User: The target is 4-oxalocrotonate tautomerase from Alteromonadales, and the binder is a nanobody.

Target sequence: MPIQVIMSEGLVSKRSAQVLHQQLGQIFLDNHEISDNRFMLPNIVGEVVFVDRELTFSGLAVSPLVIVELRVPAFTFATEVQKKRFISEATELVLSHTHGKLSKESIWVNAVYTVDGMWGIAGQAYTNAQLQQAIVNAE

Starting nanobody: QVQLVETGGGLVQPGGSLRLSCTASGFVSSSLQRTWYRQAPGKQRELVAVILSKGDRRNYTDSVRGRFTISRDNTKNMVYLQMNSLKPEDTAVYYCNVQFNMSWGQGTQVTVSS

Predicted structure:
């Protein structure tokens, strides 16, 4: 499950970016009650992408920006409570790591659903039903 | 990374009690584990207690089990360590942290001596 964090260079150190990414993965797992799941834990993957601070934009102007994007199975974020909680907590985590260099208006959190049957892990294609079964079969 | 401030340390006699508090400078999700560590003079920092995100799951190092209690108040972003039946071996600087966070506060000194 890829978690990508795209951010203007200079907002956080590499070490803080590592912690932020790990914390985002953990809050996702906890939000879905799968924090100790042996299948899902190693499938939390992704990266932090630093973009030149002159090449991030808001309101048609050069501006500090953070975008958190998750590529997730269609059965995730099934409730409004899960969506609202994740967006709120992810936004607050970014604020905590940027120490006042960024306002909430410059933080975007999006989830994108993967097409059913196109979830590829280790050369294996999974449907949503197969992913759910793999999660259930793992502790 | 989140900045951490530990308070509540002091000098106590053996058998005494102290309650340590942990304040964080920013948001700490209730979904993240919270921890206490300690470092005695000349020793490496060691885990004392951990509290998980939900339920009553708490774990302790063997030397403090039954004497120390970790708790959290998610509405205040606070974590506590209640230390009872203190022994001279508990003398250390105590540090709190948040899951994955690699920065440390200054800690709080606990000294147990007669």
């Amino acid at each position: 499950m890829p978690i990508q964090v795209i951010m203007s260079e200079g907002l956080v150190s590499k070490r803080s970016a590592q912690v932020l990414h790990q914390q985002l993965g953990q809050i996702f797992l906890d939000n879905h009650e799968i924090s100790d799941n042996r299948f899902m834990l190693p499938n939390i993957v992704g990266e932090v992408v630093f973009v030149d601070r002159e090449l991030t934009f808001s309101g048609l102007a050069v501006s500090p920006l953070v975008i958190v994007e998750l590529r997730v199975p269609a059965f995730t974020f099934a409730t409004e409570v899960q969506k609202k909680r994740f967006i709120s907590e992810a936004t607050e985590l970014v604020l905590s790591h940027t120490h006042g260099k960024l306002s909430k208006e410059s933080i975007w959190v999006n989830a994108v659903y993967t097409v059913d049957g196109m979830w590829g892990i280790a050369g294996q294609a999974y449907t949503n039903a197969q992913l759910q079964q793999a999660i259930v079969n793992a502790e | 990374q989140v900045q951490l401030v530990e308070t509540g340390g002091g000098l106590v006699q053996p058998g005494g009690s102290l309650r340590l508090s942990c304040t964080a400078s920013g948001f700490v999700s209730s979904s993240l584990q919270r921890t206490w560590y300690r470092q005695a003079p000349g020793k490496q920092r060691e885990l004392v207690a951990v509290i998980l995100s939900k339920g009553d799951r708490r774990n302790y190092t063997d030397s403090v089990r039954g004497r120390f209690t970790i708790s959290r108040d998610n509405t205040k972003n606070m974590v506590y360590l209640q230390m009872n039946s203190l022994k001279p071996e508990d003398t250390a600087v105590y540090y709190c942290n948040v899951q994955f966070n690699m920065s440390w506060g200054q800690g709080t000194q606990v000294t147990v001596s007669s």

Where do they meet?

Advisor: At a largely helical, polar surface. All structures and binding effects here are computed, not measured. Numbering is sequential along each chain, without an antibody scheme.

The binder's CDR1 loop lies across target Gln23, Gln26, Ile27, Asp30, Arg85, Glu89, Glu92 and Leu93. CDR2 reaches target Asp30 and Asp36, while CDR3 meets target Arg15, Gln22, Gln23 and Gln26. Each step mutates the best design so far, the parent sequence, and is compared with it.

User: Can p.Phe100Tyr be regarded as beneficial for engaging the target?

Advisor: No, it is predicted to be highly detrimental. Binder Phe100, in CDR3, rests against target Gln22, Gln23 and Gln26. Tyrosine adds only a hydroxyl, yet the variant cannot be placed reliably. There may be no room or suitable partner for that group.

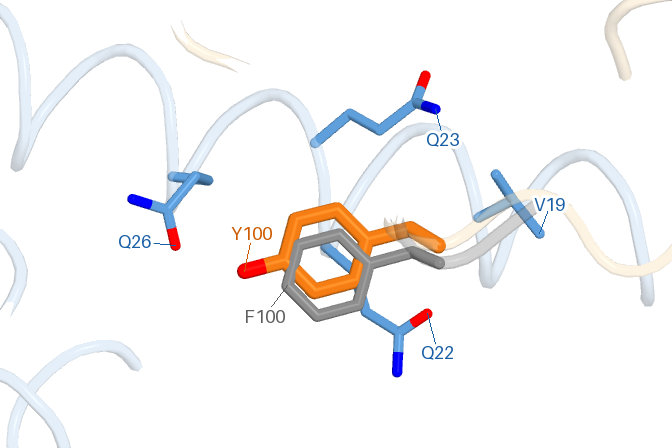
The p.Phe100Tyr mutation is overlaid on the parent pose, with the old side chain gray, the new one orange, and target Val19, Gln22, Gln23 and Gln26 blue. These views use one predicted model apiece and draw its polar contacts as dashes; some don't hold up in repeat predictions, and the text doesn't count them.

User: Does p.Phe27Leu with p.Phe100Leu enhance affinity over the parent sequence?

Advisor: No, predicted affinity is greatly diminished. Binder Phe27, in CDR1, lies against target Glu89, Glu92 and Leu93. With both rings replaced, no dependable binding mode emerges. Lost packing surface is a plausible cause, though this step cannot separate the mutations.

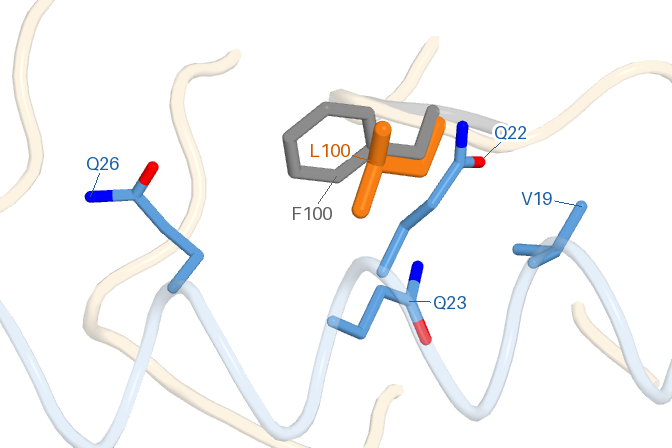
The p.Phe100Leu mutation is overlaid on the parent pose beside target Val19, Gln22, Gln23 and Gln26.

User: How would you characterise the impact of p.Ser53Arg with p.Val98Trp on the bound state?

Advisor: The modelled bound state is strongly destabilised. Binder Ser53, in CDR2, hydrogen-bonds to target Asp30, and binder Val98, in CDR3, just grazes target Gln23. The variant's placement is uncertain. Both replacements are much bulkier, so either might crowd its surroundings.

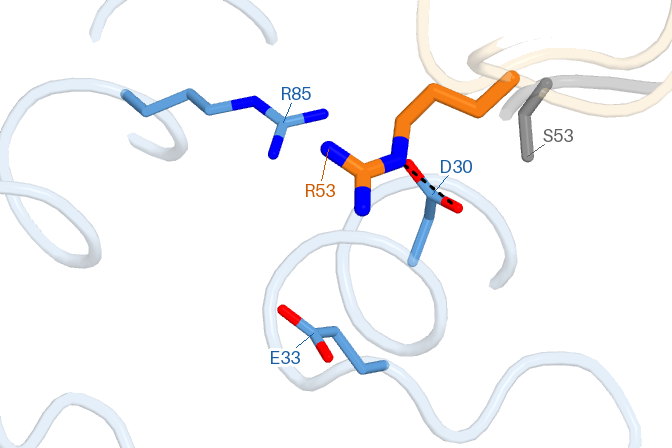
The p.Ser53Arg mutation appears with target Asp30, Glu33 and Arg85.

User: Does p.Ser29Thr outperform the parent sequence at binding?

Advisor: No, it is predicted to underperform badly. Binder Ser29, in CDR1, hydrogen-bonds to target Glu89. Threonine keeps a hydroxyl but yields no convincing complex, suggesting that its extra methyl disturbs the local fit.

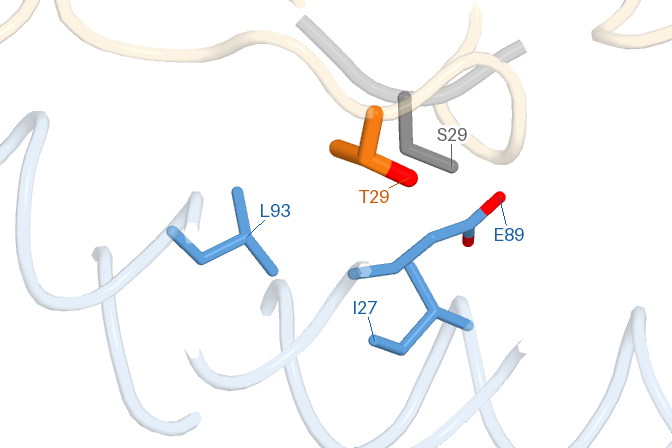
The p.Ser29Thr mutation is overlaid on the parent pose near target Ile27, Glu89 and Leu93.

User: Might p.Phe100Leu alone be expected to bind more poorly?

Advisor: Yes, far poorer binding is expected. Even with binder Phe27 intact, the variant has no clear docking position. Branched leucine probably cannot cover the three target glutamines as a flat ring does.

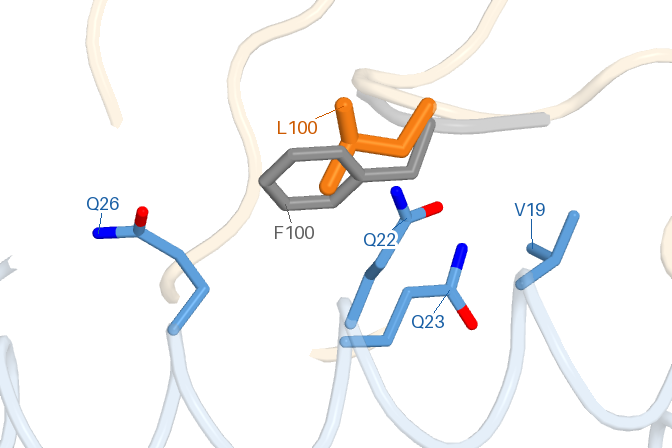
The p.Phe100Leu mutation is superimposed on the parent pose by target Val19, Gln22, Gln23 and Gln26.

User: Is p.Arg57Ile with p.Phe100Leu beneficial for engagement?

Advisor: No, the pair is computed to be very detrimental. Isoleucine cannot keep the salt bridge from binder Arg57, in CDR2, to target Asp36, and no reliable complex results. Since p.Phe100Leu is damaging alone, the bridge's worth remains unknown.

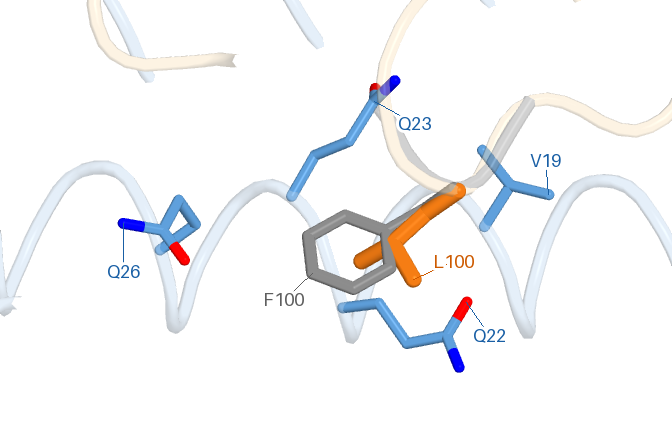
The pair's p.Phe100Leu mutation is overlaid on the parent pose near target Val19, Gln22, Gln23 and Gln26.

User: Does p.Leu32Phe with p.Met102Glu show enhanced affinity?

Advisor: Yes, predicted affinity is enhanced, and both mutations enter the parent sequence. In CDR1, binder Phe32 keeps leucine's contacts with target Gln23, Gln26 and Ile27 and also reaches Leu93. In CDR3, binder Glu102 forms a salt bridge with target Arg15, which methionine merely lay against.

Elsewhere, binder Lys54 gains a salt bridge to target Glu33, while binder Gln1 loses its contacts with target Ser16 and Val19. Wider hydrophobic packing and charge pairing could both help, but neither mutation can be credited alone.

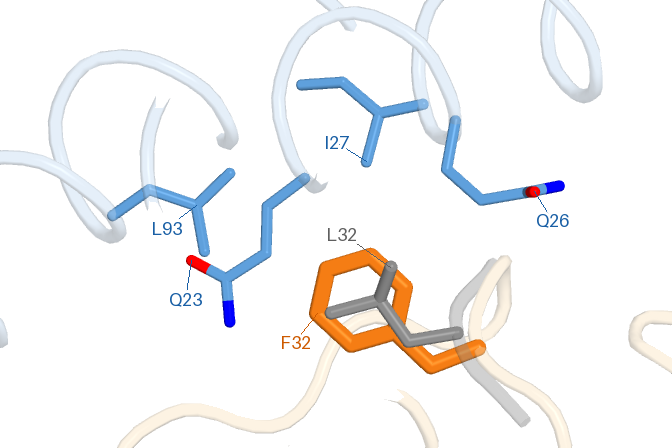
The p.Leu32Phe mutation appears with target Gln23, Gln26, Ile27 and Leu93.

User: How do p.Ser30Lys and p.Ser31Arg together affect the bound state?

Advisor: It is severely destabilised in the prediction. Both CDR1 serines hydrogen-bond to target Arg85, and binder Ser31 also bonds to target Asp30 and nestles against Ile27. The variant cannot be positioned with confidence. Two long, positive side chains may crowd this spot and repel the target arginine.

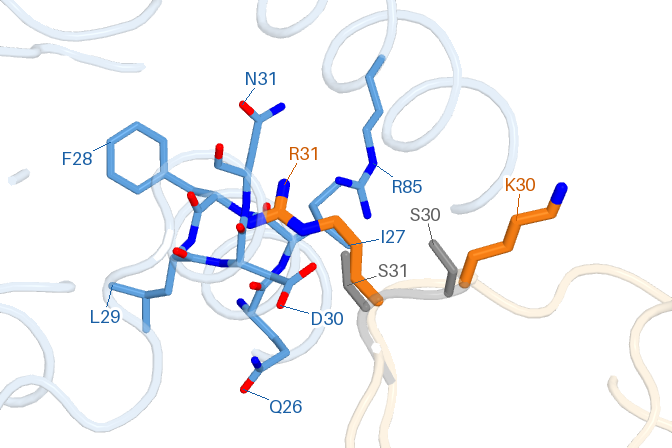
The p.Ser30Lys and p.Ser31Arg mutations are overlaid on the parent pose, with target residues including Gln26, Ile27, Asp30 and Arg85.

User: Does p.Arg58Thr outperform the parent sequence?

Advisor: No, its predicted binding falls far short. Binder Arg58, in CDR2, has no persistent contact with the target, yet the threonine variant lacks a trustworthy pose. The contacts do not explain this.

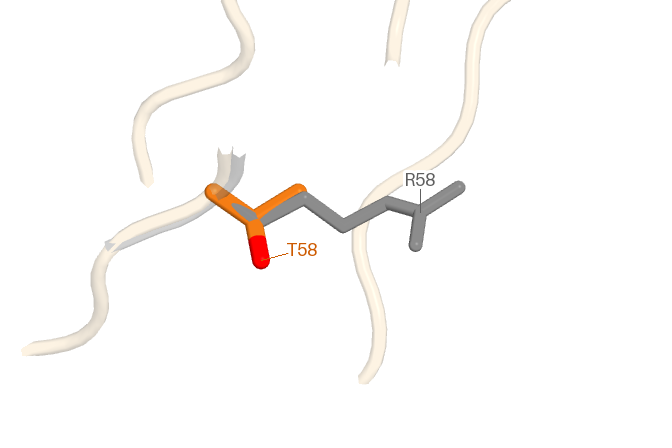
The p.Arg58Thr mutation is overlaid on the parent pose, with no target residue close enough to draw.

User: Might p.Ser31Gly bind more poorly?

Advisor: Yes, much poorer binding is expected. Glycine removes the binder hydroxyl that bonds to target Asp30 and Arg85, and no well-defined complex emerges. It may also loosen CDR1.

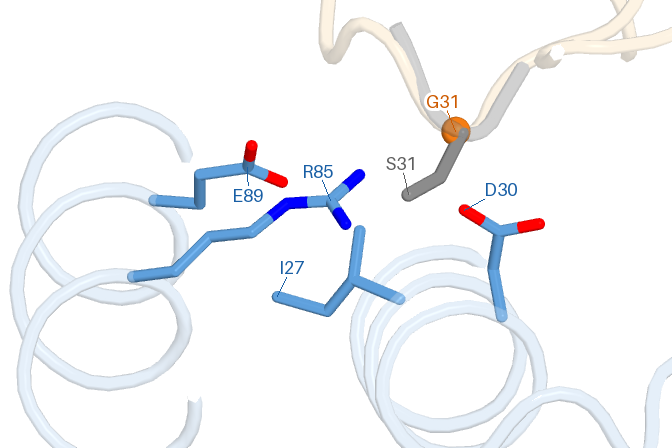
The p.Ser31Gly mutation is overlaid on the parent pose beside target Ile27, Asp30, Arg85 and Glu89.

User: Can p.Glu102Ser be regarded as beneficial?

Advisor: No, it is predicted to be strongly detrimental. Short, neutral serine cannot replace binder Glu102's salt bridge with target Arg15, and the docking becomes uncertain. This suggests the charge pair matters in the current parent sequence.

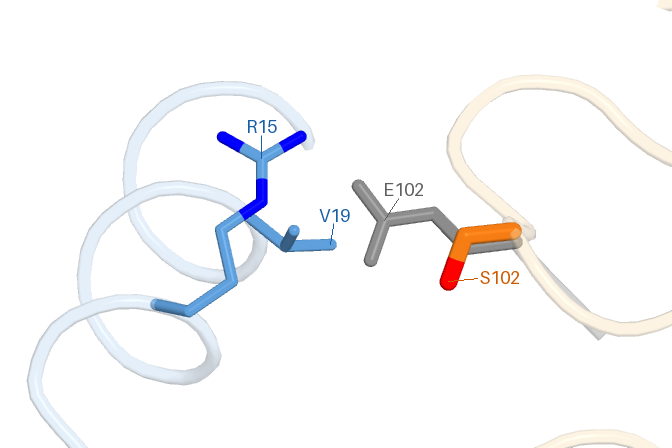
The p.Glu102Ser mutation is overlaid on the parent pose near target Arg15 and Val19.

User: Does p.Gln33Arg show enhanced affinity?

Advisor: Yes, computed affinity is enhanced, and the mutation joins the parent sequence. Neither glutamine nor arginine at this CDR1 position touches the target consistently, so the contacts offer no explanation. The positive charge might suit the site's acidic residues from a distance.

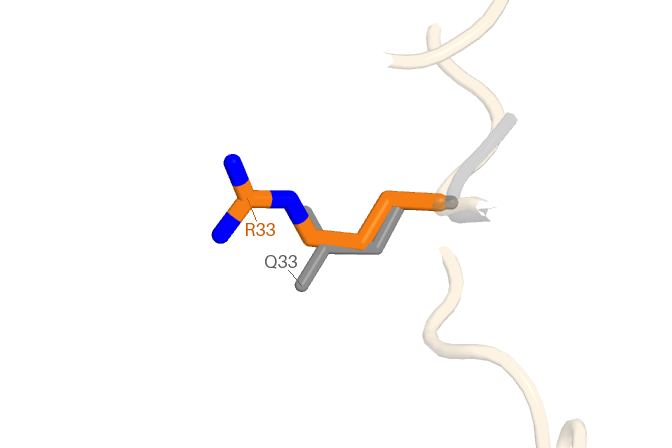
The p.Gln33Arg mutation is shown, with no target residue close enough to draw.

User: What is the impact of p.Ser29Tyr with p.Phe100Ser on the bound state?

Advisor: The modelled complex is greatly destabilised. A bulky ring replaces the binder serine bonded to target Glu89, while the ring covering target Gln22, Gln23 and Gln26 disappears. No credible arrangement is found, and either mutation could be responsible.

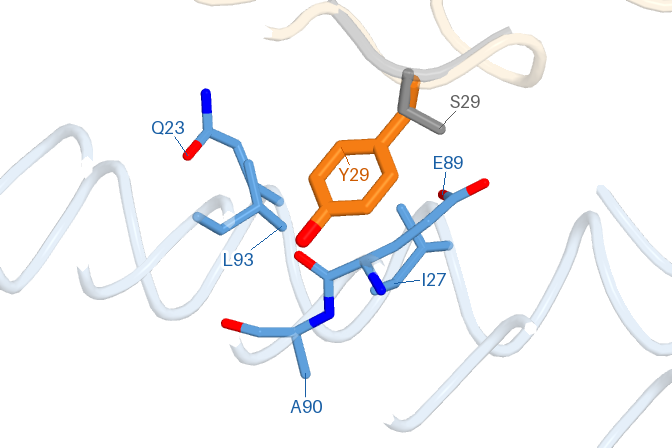
The p.Ser29Tyr mutation is overlaid on the parent pose among target Gln23, Ile27, Glu89, Ala90 and Leu93.

User: Does p.Phe27Leu alone outperform the parent sequence?

Advisor: No, it is predicted to underperform by a wide margin. Leucine keeps none of the ring's steady contacts with target Glu89, Glu92 and Leu93. Binder Ser29, Ser30 and the Ser31 backbone also lose hydrogen bonds to target Glu89, Arg85 and Gln26, respectively, although binder Gln99 gains one to target Gln26. The ring seems to anchor its stretch of CDR1.

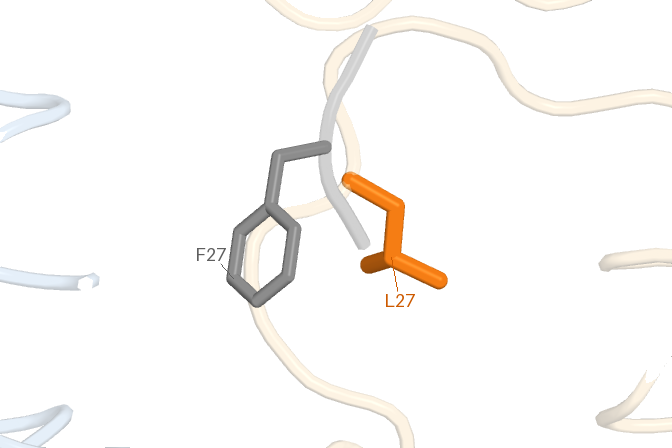
The p.Phe27Leu mutation is shown with the parent laid onto the new pose and no target residue close enough to draw.

User: Might p.Leu52Asn bind more poorly?

Advisor: No, it is expected to bind better, and it becomes the parent sequence. Neither residue at this CDR2 position holds a steady target contact, but binder Arg33 now forms a salt bridge with target Asp36. The benefit may be indirect, with asparagine letting that arginine reach its partner.

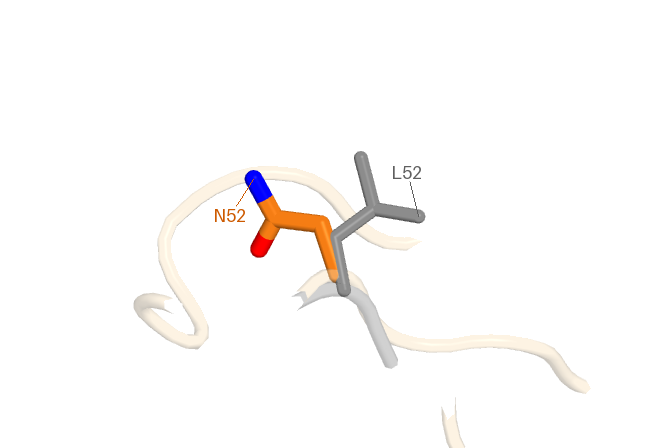
The p.Leu52Asn mutation is shown, with no target residue near enough to include.

User: Does p.Phe32Ile enhance affinity?

Advisor: No, predicted affinity is sharply diminished. Binder Phe32 spans target Gln23, Gln26, Ile27 and Leu93, whereas the isoleucine variant has no reliable placement. Leucine does pack here in the starting design, so isoleucine's branching near the backbone may matter as well as its shorter reach.

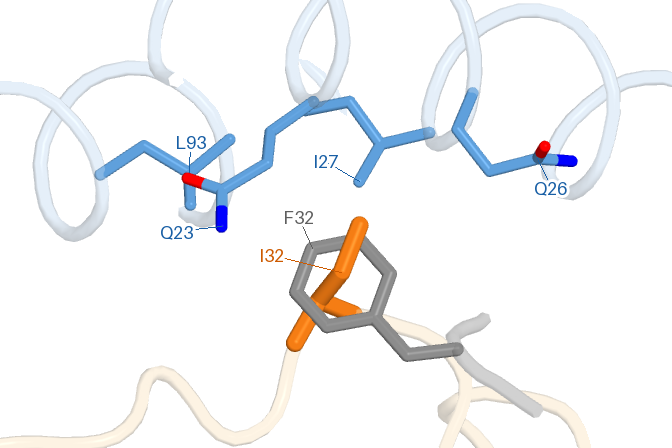
The p.Phe32Ile mutation appears with target Gln23, Gln26, Ile27 and Leu93.

User: How would you characterise the impact of p.Ser53Ile?

Advisor: The computed bound state is heavily destabilised. Isoleucine touches target Asp30 but cannot hydrogen-bond to it as serine does, and binder Gln99 loses its packing against target Gln26. Placing a nonpolar group against a carboxylate is probably costly.

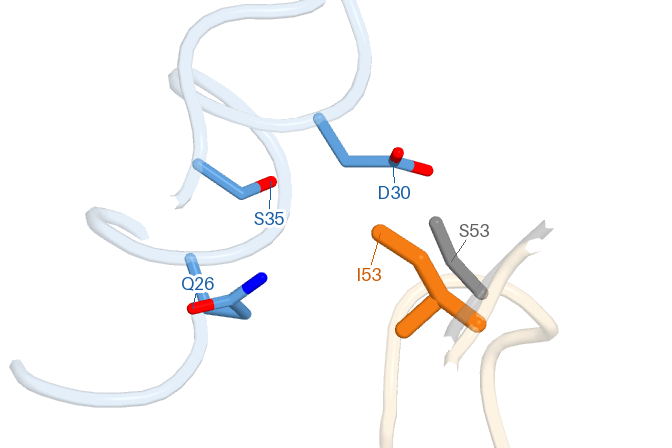
The p.Ser53Ile mutation appears with target Gln26, Asp30 and Ser35.

User: Does p.Ser53Val outperform the parent sequence?

Advisor: No, it is predicted to bind far worse. Valine likewise trades the hydrogen bond to target Asp30 for simple packing, and binder Arg33 loses its bridge to target Asp36. That this smaller side chain also fares badly points to the missing hydroxyl, though branching may contribute in both cases.

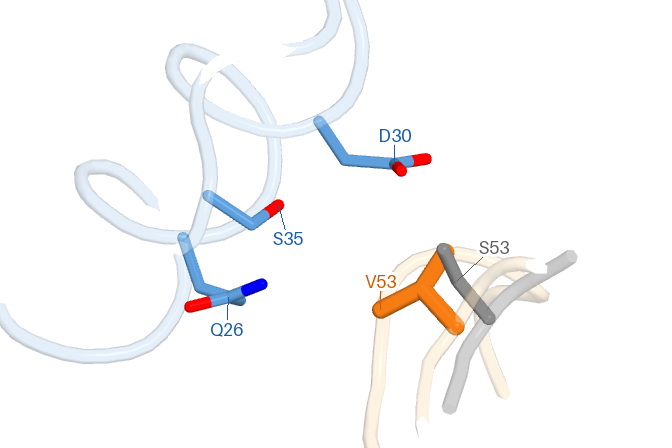
The p.Ser53Val mutation appears with target Gln26, Asp30 and Ser35.

User: Which design is best overall?

Advisor: The one carrying p.Leu32Phe, p.Gln33Arg, p.Leu52Asn and p.Met102Glu. It is predicted to bind far better than the start, with moderate confidence in its modelled interface.

Final nanobody: QVQLVETGGGLVQPGGSLRLSCTASGFVSSSFRRTWYRQAPGKQRELVAVINSKGDRRNYTDSVRGRFTISRDNTKNMVYLQMNSLKPEDTAVYYCNVQFNESWGQGTQVTVSS

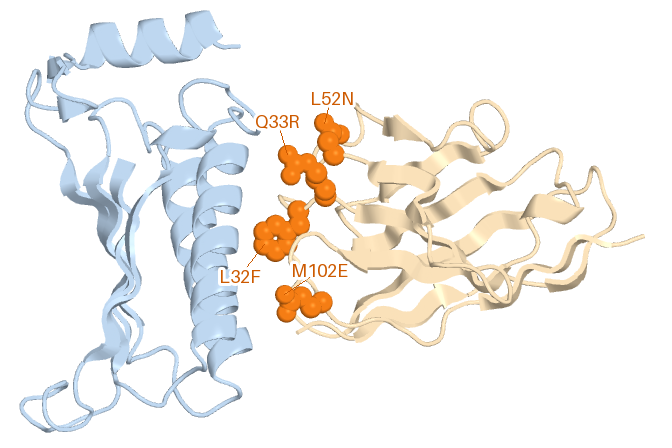
The whole final complex shows the target in pale blue, the binder in pale orange and the mutated side chains as orange spheres.

User: What does this target want from a binder?

Advisor: The predictions favor three binder phenylalanines against the helices: Phe27 on target Glu89, Glu92 and Leu93, Phe32 on target Gln23, Gln26, Ile27 and Leu93, and Phe100 on target Gln22, Gln23 and Gln26. They favor small hydroxyl side chains at binder positions 29, 30, 31 and 53, bonding to target Glu89, Arg85 and Asp30.

Around these, they favor complementary charges, with binder Glu102, Arg33 and Lys54 facing target Arg15, Asp36 and Glu33, respectively, although the lysine itself is untested. Binder Asn52 and Arg58 are also preferred, despite lacking steady contacts.

They argue against swapping the rings for aliphatic residues, adding a hydroxyl to binder Phe100, neutralising binder Glu102, and enlarging the serines or removing their hydroxyls.